The target is flagellar basal body rod protein FlgB from Chlamydiia.

Target sequence: MLSKLGHKNFTLLSKLLDLHSSRHRVHAQNIANVNTPNYRRREFKFNKALRNAMEGGTAAHYKSMQGWVDRPNNTPIRNNGNNVDIDMEMVSMQENSASYEIYSQLYTKRSQAVRSAIKGGM

Starting minibinder: DEEMEELVSEVDEDDFVAALSRVLRKVAKEKRAANRLKKKAKKAQKRRFRLFKKFFSRLKKIAAKISKKLKPSASRRLRRILRAVARA

Predicted complex (target, then binder):
């Protein structure tokens, strides 16, 4: 059962780590530009791609998932033309980090289980 | 994120509960620290704390929904953690 089912779950976790890493970088970019005139915040999204991949349910579907970057207009534009809400970005980045940590721990547990199986089989 | 509810069936439940419990405890500690800063802080930091409190409330609600989907032993472990962090 390390076969296709185990590979599918490992692929899903690996891809979730990649997606959350990308989302973290976008939050960091927005924060770095909190005072940049005329800067418009970016948002990294992957929720539709993830829903579609989970509906398909194969490693191939998970491997093909891609996020995308939007420039939403749902926050007030300040006098300098910038729409970064630093408090929202900071909290959203913390939320993303919490999810990343969960998936990272699950990934590590899977990796440890694979290593133990290989070692025990020698 | 809400994908966690769907993922519980794809992973080992005990490993998932351990990971989620660790994060719940960490976020609860961070909330208490942020609240102490809010008590000493300007208006902007009070807004950031309110937003963080909303995030923590969502995380607790997700964990509660997950506990209802788990086998009894894993469910009891997660509910114990939820009670421990409720004071935060």
């Amino acid at each position: 059962m390390l076969s296709k089912l185990g590979h599918k779950n490992f692929t899903l976790l690996s891809k979730l780590l990649d997606l959350h890493s990308s989302r973290h970088r976008v939050h960091a970019q927005n924060i770095a530009n909190v005072n940049t005139p005329n800067y418009r915040r970016r948002e990294f999204k992957f929720n539709k791609a993830l829903r579609n991949a989970m509906e398909g349910g194969t490693a191939a579907h998970y491997k093909s998932m891609q996020g995308w970057v939007d420039r939403p207009n749902n926050t007030p534009i300040r006098n300098n033309g910038n729409n970064v809400d630093i408090d929202m970005e900071m909290v959203s980045m913390q939320e993303n980090s919490a999810s990343y940590e969960i998936y990272s721990q699950l990934y590590t547990k899977r990796s440890q289980a694979v290593r133990s199986a290989i070692k025990g089989g020698m | 994120d809400e994908e966690m509810e769907e993922l519980v069936s794809e992973v080992d439940e005990d490993d998932f509960v351990a990971a989620l419990s660790r994060v719940l405890r960490k976020v609860a500690k961070e909330k208490r620290a942020a609240n102490r800063l809010k008590k000493k802080a300007k208006k902007a930091q009070k807004r950031r704390f309110r937003l963080f409190k909303k995030f923590f409330s969502r995380l607790k609600k997700i964990a509660a929904k997950i506990s209802k989907k788990l086998k009894p032993s894993a469910s009891r472990r997660l509910r114990r953690i939820l009670r421990a962090v409720a004071r935060a």

All structures and binding outcomes here are computational predictions, untested by measurement.

## Trial 1

The binder changes are Asp1 to Thr, Ala19 to Trp and Leu51 to Val. On the target, Asp1 bonds with His20 and Arg23, Ala19 touches Ile102, Gln105 and Leu106, and Leu51 covers Asp87, Met88 and Val91. Predicted binding is much weaker, so the starting design remains the parent. No reliable pose emerges; Trp may be too large for the space Ala19 fills.

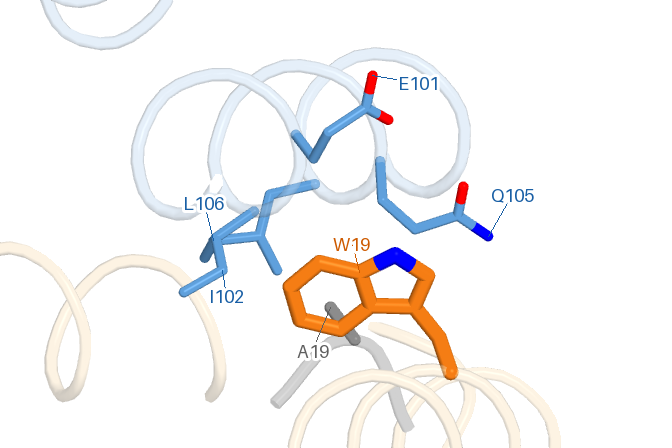
Ala19 to Trp (old side chain gray, new orange), with target Glu101, Ile102, Gln105 and Leu106 in blue. The close-ups each come from a single predicted structure, whose polar contacts are dashed; the discussion ignores those that don't recur across predictions.

## Trial 2

Glu6 to Gln alters a residue against target Met54, and Phe16 to Leu one against target Ile102 and Leu106. Predicted affinity increases, and both changes enter the parent. Gln6 keeps Met54, while Leu16 keeps only Leu106. Binder Phe55 gains target Ala98, and binder Arg48 and Phe52 lose target Met90 and Val91, respectively. The smaller Leu may let the helices settle differently, but neither change is tested alone.

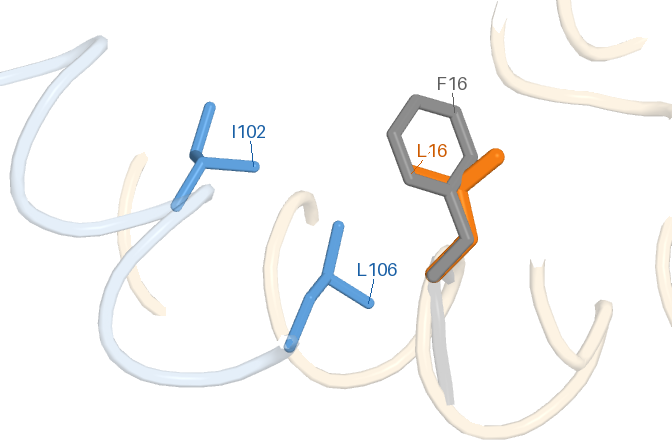
Phe16 to Leu, with target Ile102 and Leu106.

## Trial 3

This trial combines Ala19 to Glu, beside target Ile102 and Gln105, with Arg58 to Gln, at a salt bridge to target Glu95. It is predicted to destabilize the complex severely. The binder cannot be placed reliably; crowding a charge against Ile102 and losing the bridge could both contribute.

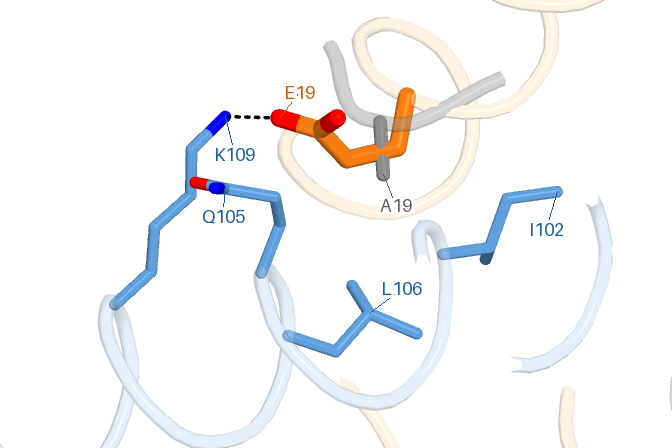
Ala19 to Glu, with target Ile102, Gln105, Leu106 and Lys109.

## Trial 4

Phe52 to Tyr and Arg58 to Ser replace the partners of target Gln94 and Glu95, respectively. Predicted binding is weaker. Tyr52 still rests on Gln94, whereas Ser58 makes no lasting contact, so the missing salt bridge is the likelier cause.

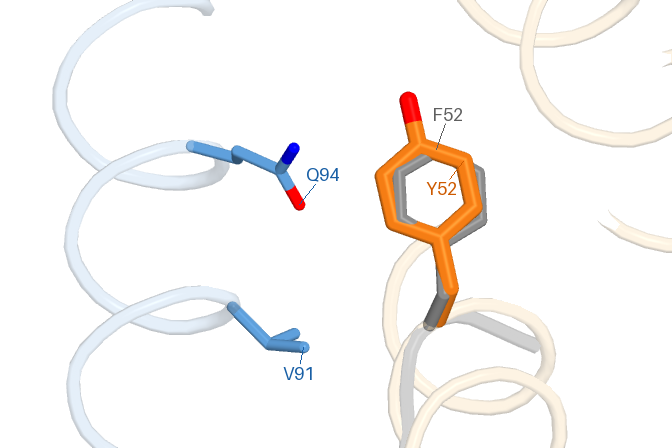
Phe52 to Tyr, with target Val91 and Gln94.

## Trial 5

The changes are Glu10 to Tyr, Arg47 to Gln and Leu51 to Met. On the target, Glu10 pairs with Lys8 and contacts Asn9 and Leu12, Arg47 bridges Asp85 and Asp87, and Leu51 covers Asp87, Met88 and Val91. Predicted affinity decreases. Met51 preserves its contacts, and Tyr10 adds a hydrogen bond to the backbone of target Met54. The salt bridges from positions 10 and 47 disappear, which probably outweighs that gain.

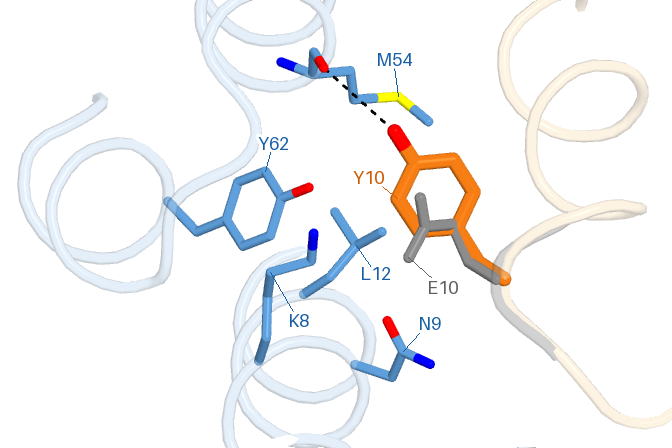
Glu10 to Tyr, with target Lys8, Asn9, Leu12 and Met54.

## Trial 6

Lys26 to Asn, at a salt bridge to target Glu101, accompanies Phe52 to Val, against target Gln94. The pair is predicted to be damaging. Asn26 holds no contact and Val52 only grazes target Val91 and Gln94, suggesting that both are too short.

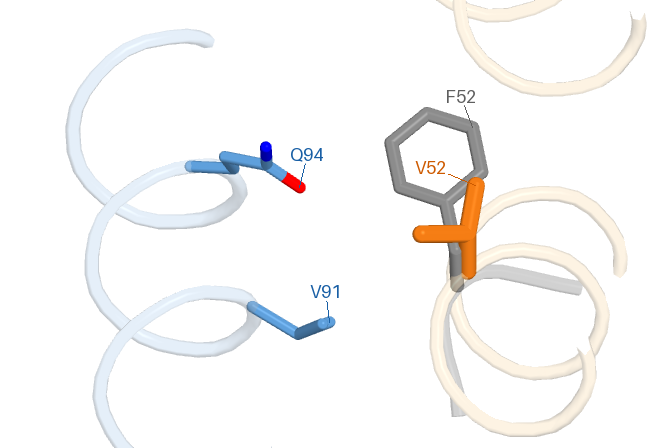
Phe52 to Val, with target Val91 and Gln94.

## Trial 7

Lys31 to Leu and Ala34 to Lys alter residues in the binder's second helix that lack steady target contacts. Predicted binding is much stronger, and this design becomes the parent. The new residues do not engage the target either, so contacts do not explain the gain. An effect on the binder's own fold is possible.

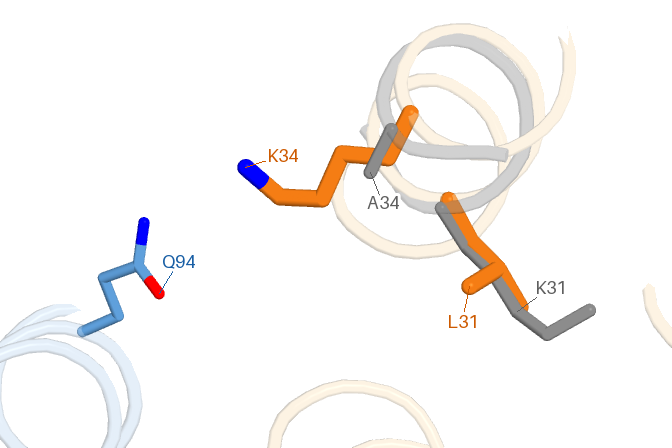
Lys31 to Leu and Ala34 to Lys, with target Gln94.

## Trial 8

The binder's third helix receives Arg47 to Gly, Phe52 to Trp and Arg58 to Gln. The arginines pair with target Asp85, Asp87 and Glu95, and Phe52 lies on target Gln94. Predicted affinity decreases sharply. Trp52 additionally reaches target Val91, but Gly47 loses contact and Gln58 merely brushes Glu95. Added packing apparently cannot replace the salt bridges, and Gly may also loosen the helix.

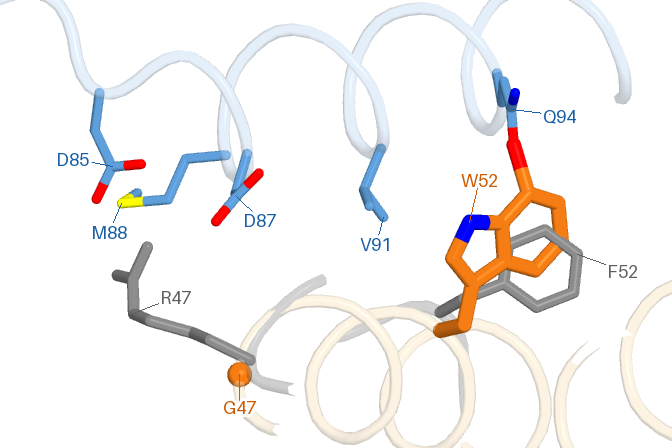
Arg47 to Gly and Phe52 to Trp, with target Asp85, Asp87, Val91 and Gln94.

## Trial 9

Glu2 to Asp and Arg58 to Ile alter residues that form salt bridges with target Arg51 and Glu95, respectively. The combination is predicted to destabilize the complex. Neither replacement stays in contact. Asp keeps the negative charge but seems to lack the reach of Glu.

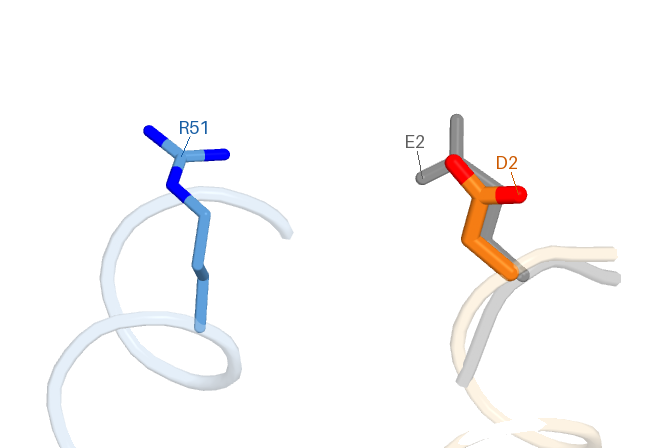
Glu2 to Asp, with target Arg51.

## Trial 10

Here Glu10 to Thr joins Ala19 to Leu and Glu30 to Leu. On the target, Glu10 engages Lys8, Asn9 and Leu12, Ala19 meets Ile102 and Gln105, and Glu30 grazes Gln94. Predicted binding is far weaker. No dependable pose results, as with the earlier replacements of Ala19, so crowding there is a plausible contributor.

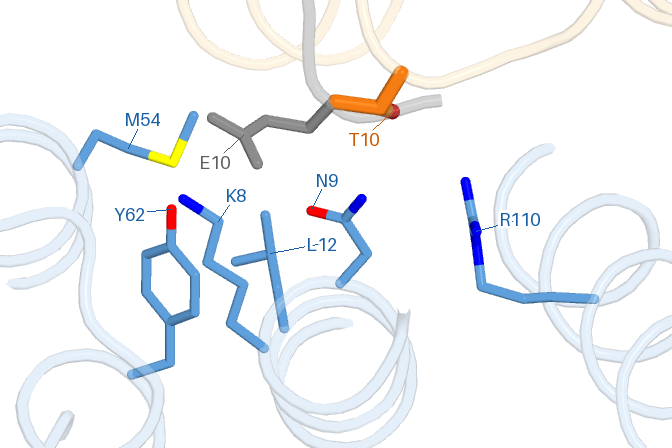
Glu10 to Thr, with target Lys8, Asn9 and Leu12.

## Trial 11

The changes are Gln6 to Asn, Ala44 to Glu and Arg48 to Lys. On the target, Gln6 touches Met54, Ala44 brushes Asp87, and Arg48 pairs with Asp87 while lying against Met90. The set is predicted to be highly damaging. Asn6 keeps Met54, but Lys48 only touches Asp87, without the salt bridge or Met90. Glu44 may add repulsion by placing an acid beside Asp87.

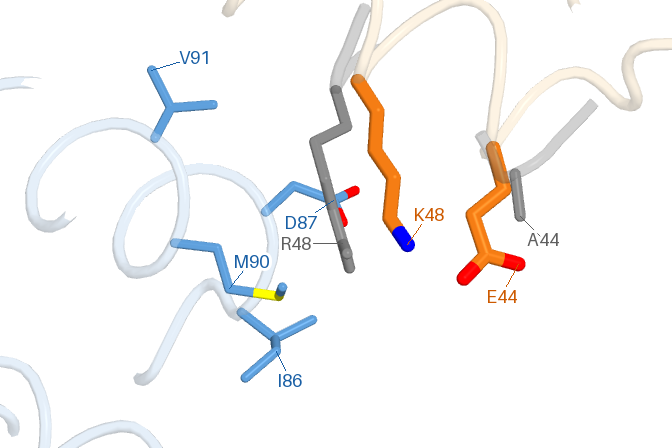
Ala44 to Glu and Arg48 to Lys, with target Asp87 and Met90.

## Trial 12

Gln6 to Lys and Arg22 to Met alter contacts with target Met54 and Gln105, while Lys34 to Ala reverts a noncontacting position. Predicted affinity decreases. Both contacts persist and Met22 adds target Glu101, but binder Glu3 loses its bond to target His20 and its packing against Tyr103. Those losses or the reversion could be responsible.

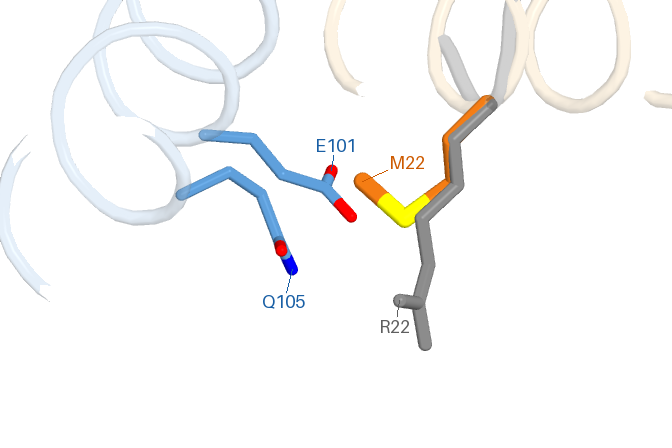
Arg22 to Met, with target Glu101 and Gln105.

## Trial 13

Ala18 to Val and Arg22 to His both lie by target Gln105, which Ala18 skims and Arg22 rests against. They are predicted to be tolerated, with binding about the same, and the parent is kept. Val18 remains peripheral, while His22 trades Gln105 for a hydrogen bond to target Glu101, perhaps an even exchange.

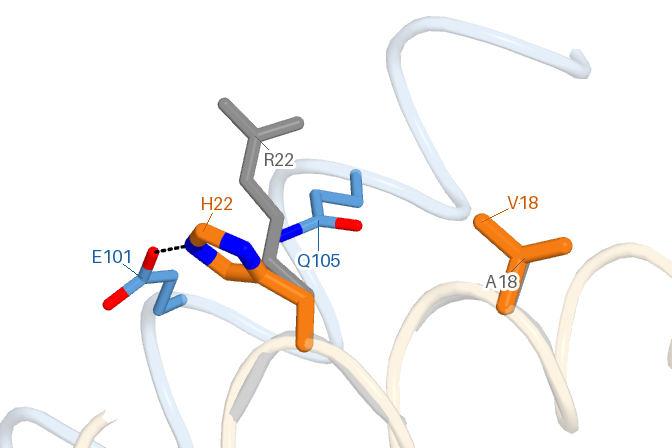
Ala18 to Val and Arg22 to His, with target Glu101 and Gln105.

## Trial 14

Arg22 to Met, Arg47 to Lys and Arg58 to His replace the partners of target Gln105, the Asp85 and Asp87 pair, and Glu95, respectively. Predicted binding is weaker. Met22 adds packing against target Glu101, but Lys47 bridges only Asp85 and His58 disengages. The longer, forked side chain of Arg probably suits these acids better.

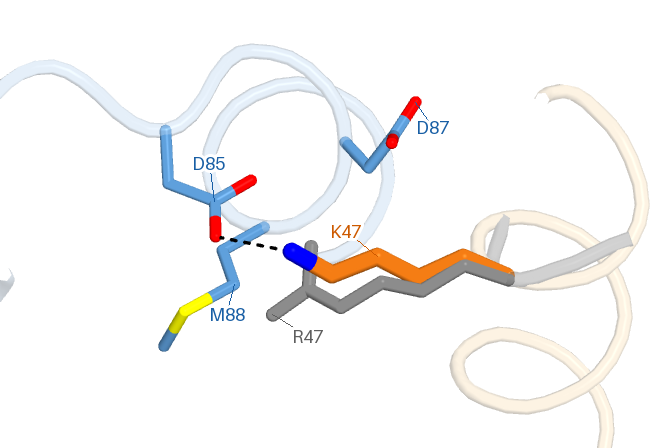
Arg47 to Lys, with target Asp85, Asp87 and Met88.

## Trial 15

Glu3 to Trp is paired with Ala18 to Ser. On the target, Glu3 hydrogen-bonds to His20 and touches Leu50 and Tyr103, while Ala18 skims Gln105. Predicted affinity is essentially unchanged, and neither change is kept. Ser18 stays marginal, and Trp3 spreads over target His20, Phe46, Asn47 and Leu50, possibly offsetting the lost hydrogen bond.

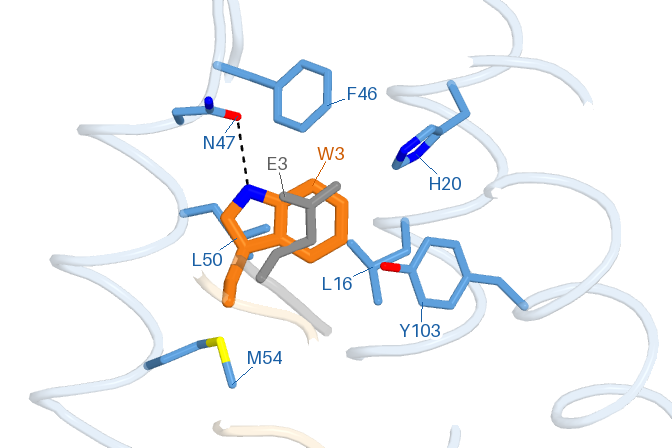
Glu3 to Trp, with target His20, Phe46, Asn47 and Leu50.

## Trial 16

This trial makes Gln6 to Phe, Asp15 to Glu and Ala19 to Leu. On the target, Gln6 touches Met54, Asp15 touches Lys109, and Ala19 meets Ile102 and Gln105. The changes are predicted to destabilize the complex greatly. Phe6 reaches a hydrophobic target patch including Leu12, Leu16 and Tyr103, and Glu15 pairs with target Arg110. However, Leu19 loses Ile102, and binder Met4 loses Ile102 and Tyr103. The bulkier residues may push the binder out of its original fit.

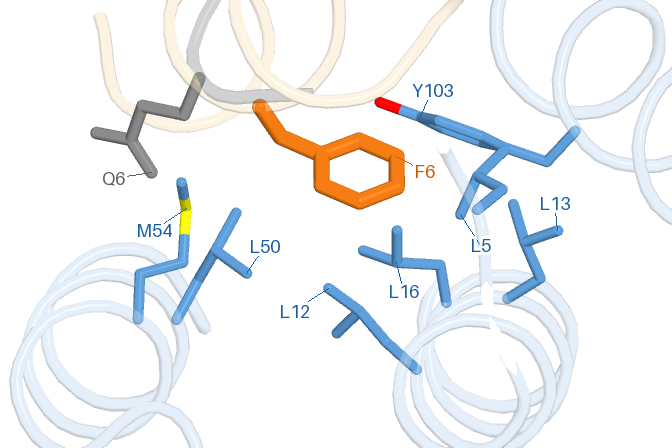
Gln6 to Phe, with target Leu12, Leu16, Met54 and Tyr103.

## Trial 17

Ala18 to Asp, at the edge of target Gln105, comes with Lys40 to Asn and Ser67 to Val, both at positions without steady target contact. Predicted binding is stronger, and all three are kept. Binder Asp18 and Asp15 now form salt bridges with target Lys109, although binder Glu3 and Leu16 lose packing against target Tyr103 and Leu106. The new charge pairing is the likely reason, but the other changes may contribute.

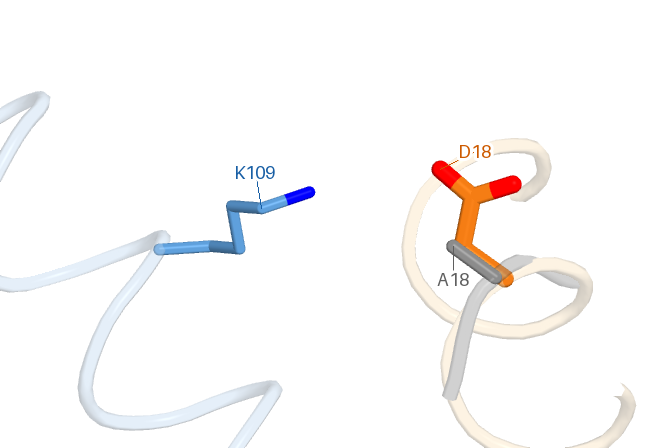
Ala18 to Asp, with target Lys109.

## Resulting design

The design from trial 17 is the best overall, with much stronger predicted binding than the start. It carries Glu6 to Gln, Phe16 to Leu, Ala18 to Asp, Lys31 to Leu, Ala34 to Lys, Lys40 to Asn and Ser67 to Val.

Final sequence: DEEMEQLVSEVDEDDLVDALSRVLRKVAKELRAKNRLKKNAKKAQKRRFRLFKKFFSRLKKIAAKIVKKLKPSASRRLRRILRAVARA

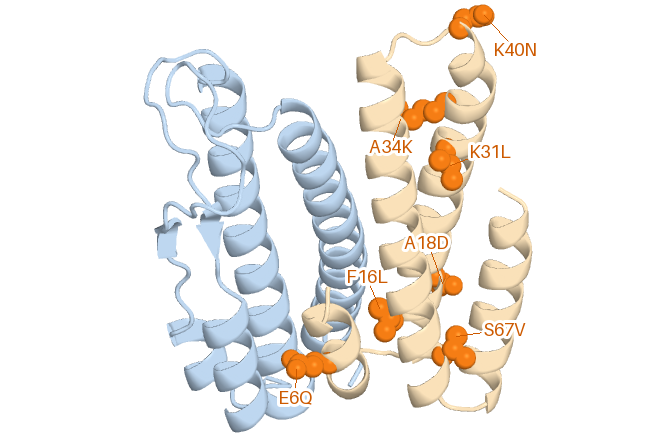
The final complex, with the target pale blue, the binder pale orange and changed side chains as orange spheres.

The predictions favor a close-fitting nonpolar center. Binder Met4, Leu7, Ala19 and Val23 cover the region around target Ile102 and Tyr103, while binder Leu51, Phe52 and Phe55 follow the target helix from Asp87 to Ala98. Around this center they favor complementary charges with enough reach: Arg at binder positions 47, 48 and 58 for target Asp85, Asp87 and Glu95, Lys26 for target Glu101, Glu2 and Glu10 for target Arg51 and Lys8, and Asp15 and Asp18 for target Lys109. Binder positions 3 and 22 appear more permissive, and Leu31 with Lys34 is favored without direct contact.

Although no change is tested alone, the predictions argue against enlarging binder Ala19, replacing Phe52, shortening or neutralizing the salt-bridging residues, or placing an acid near target Asp87. Extra hydrophobic contact is not predicted to make up for those losses.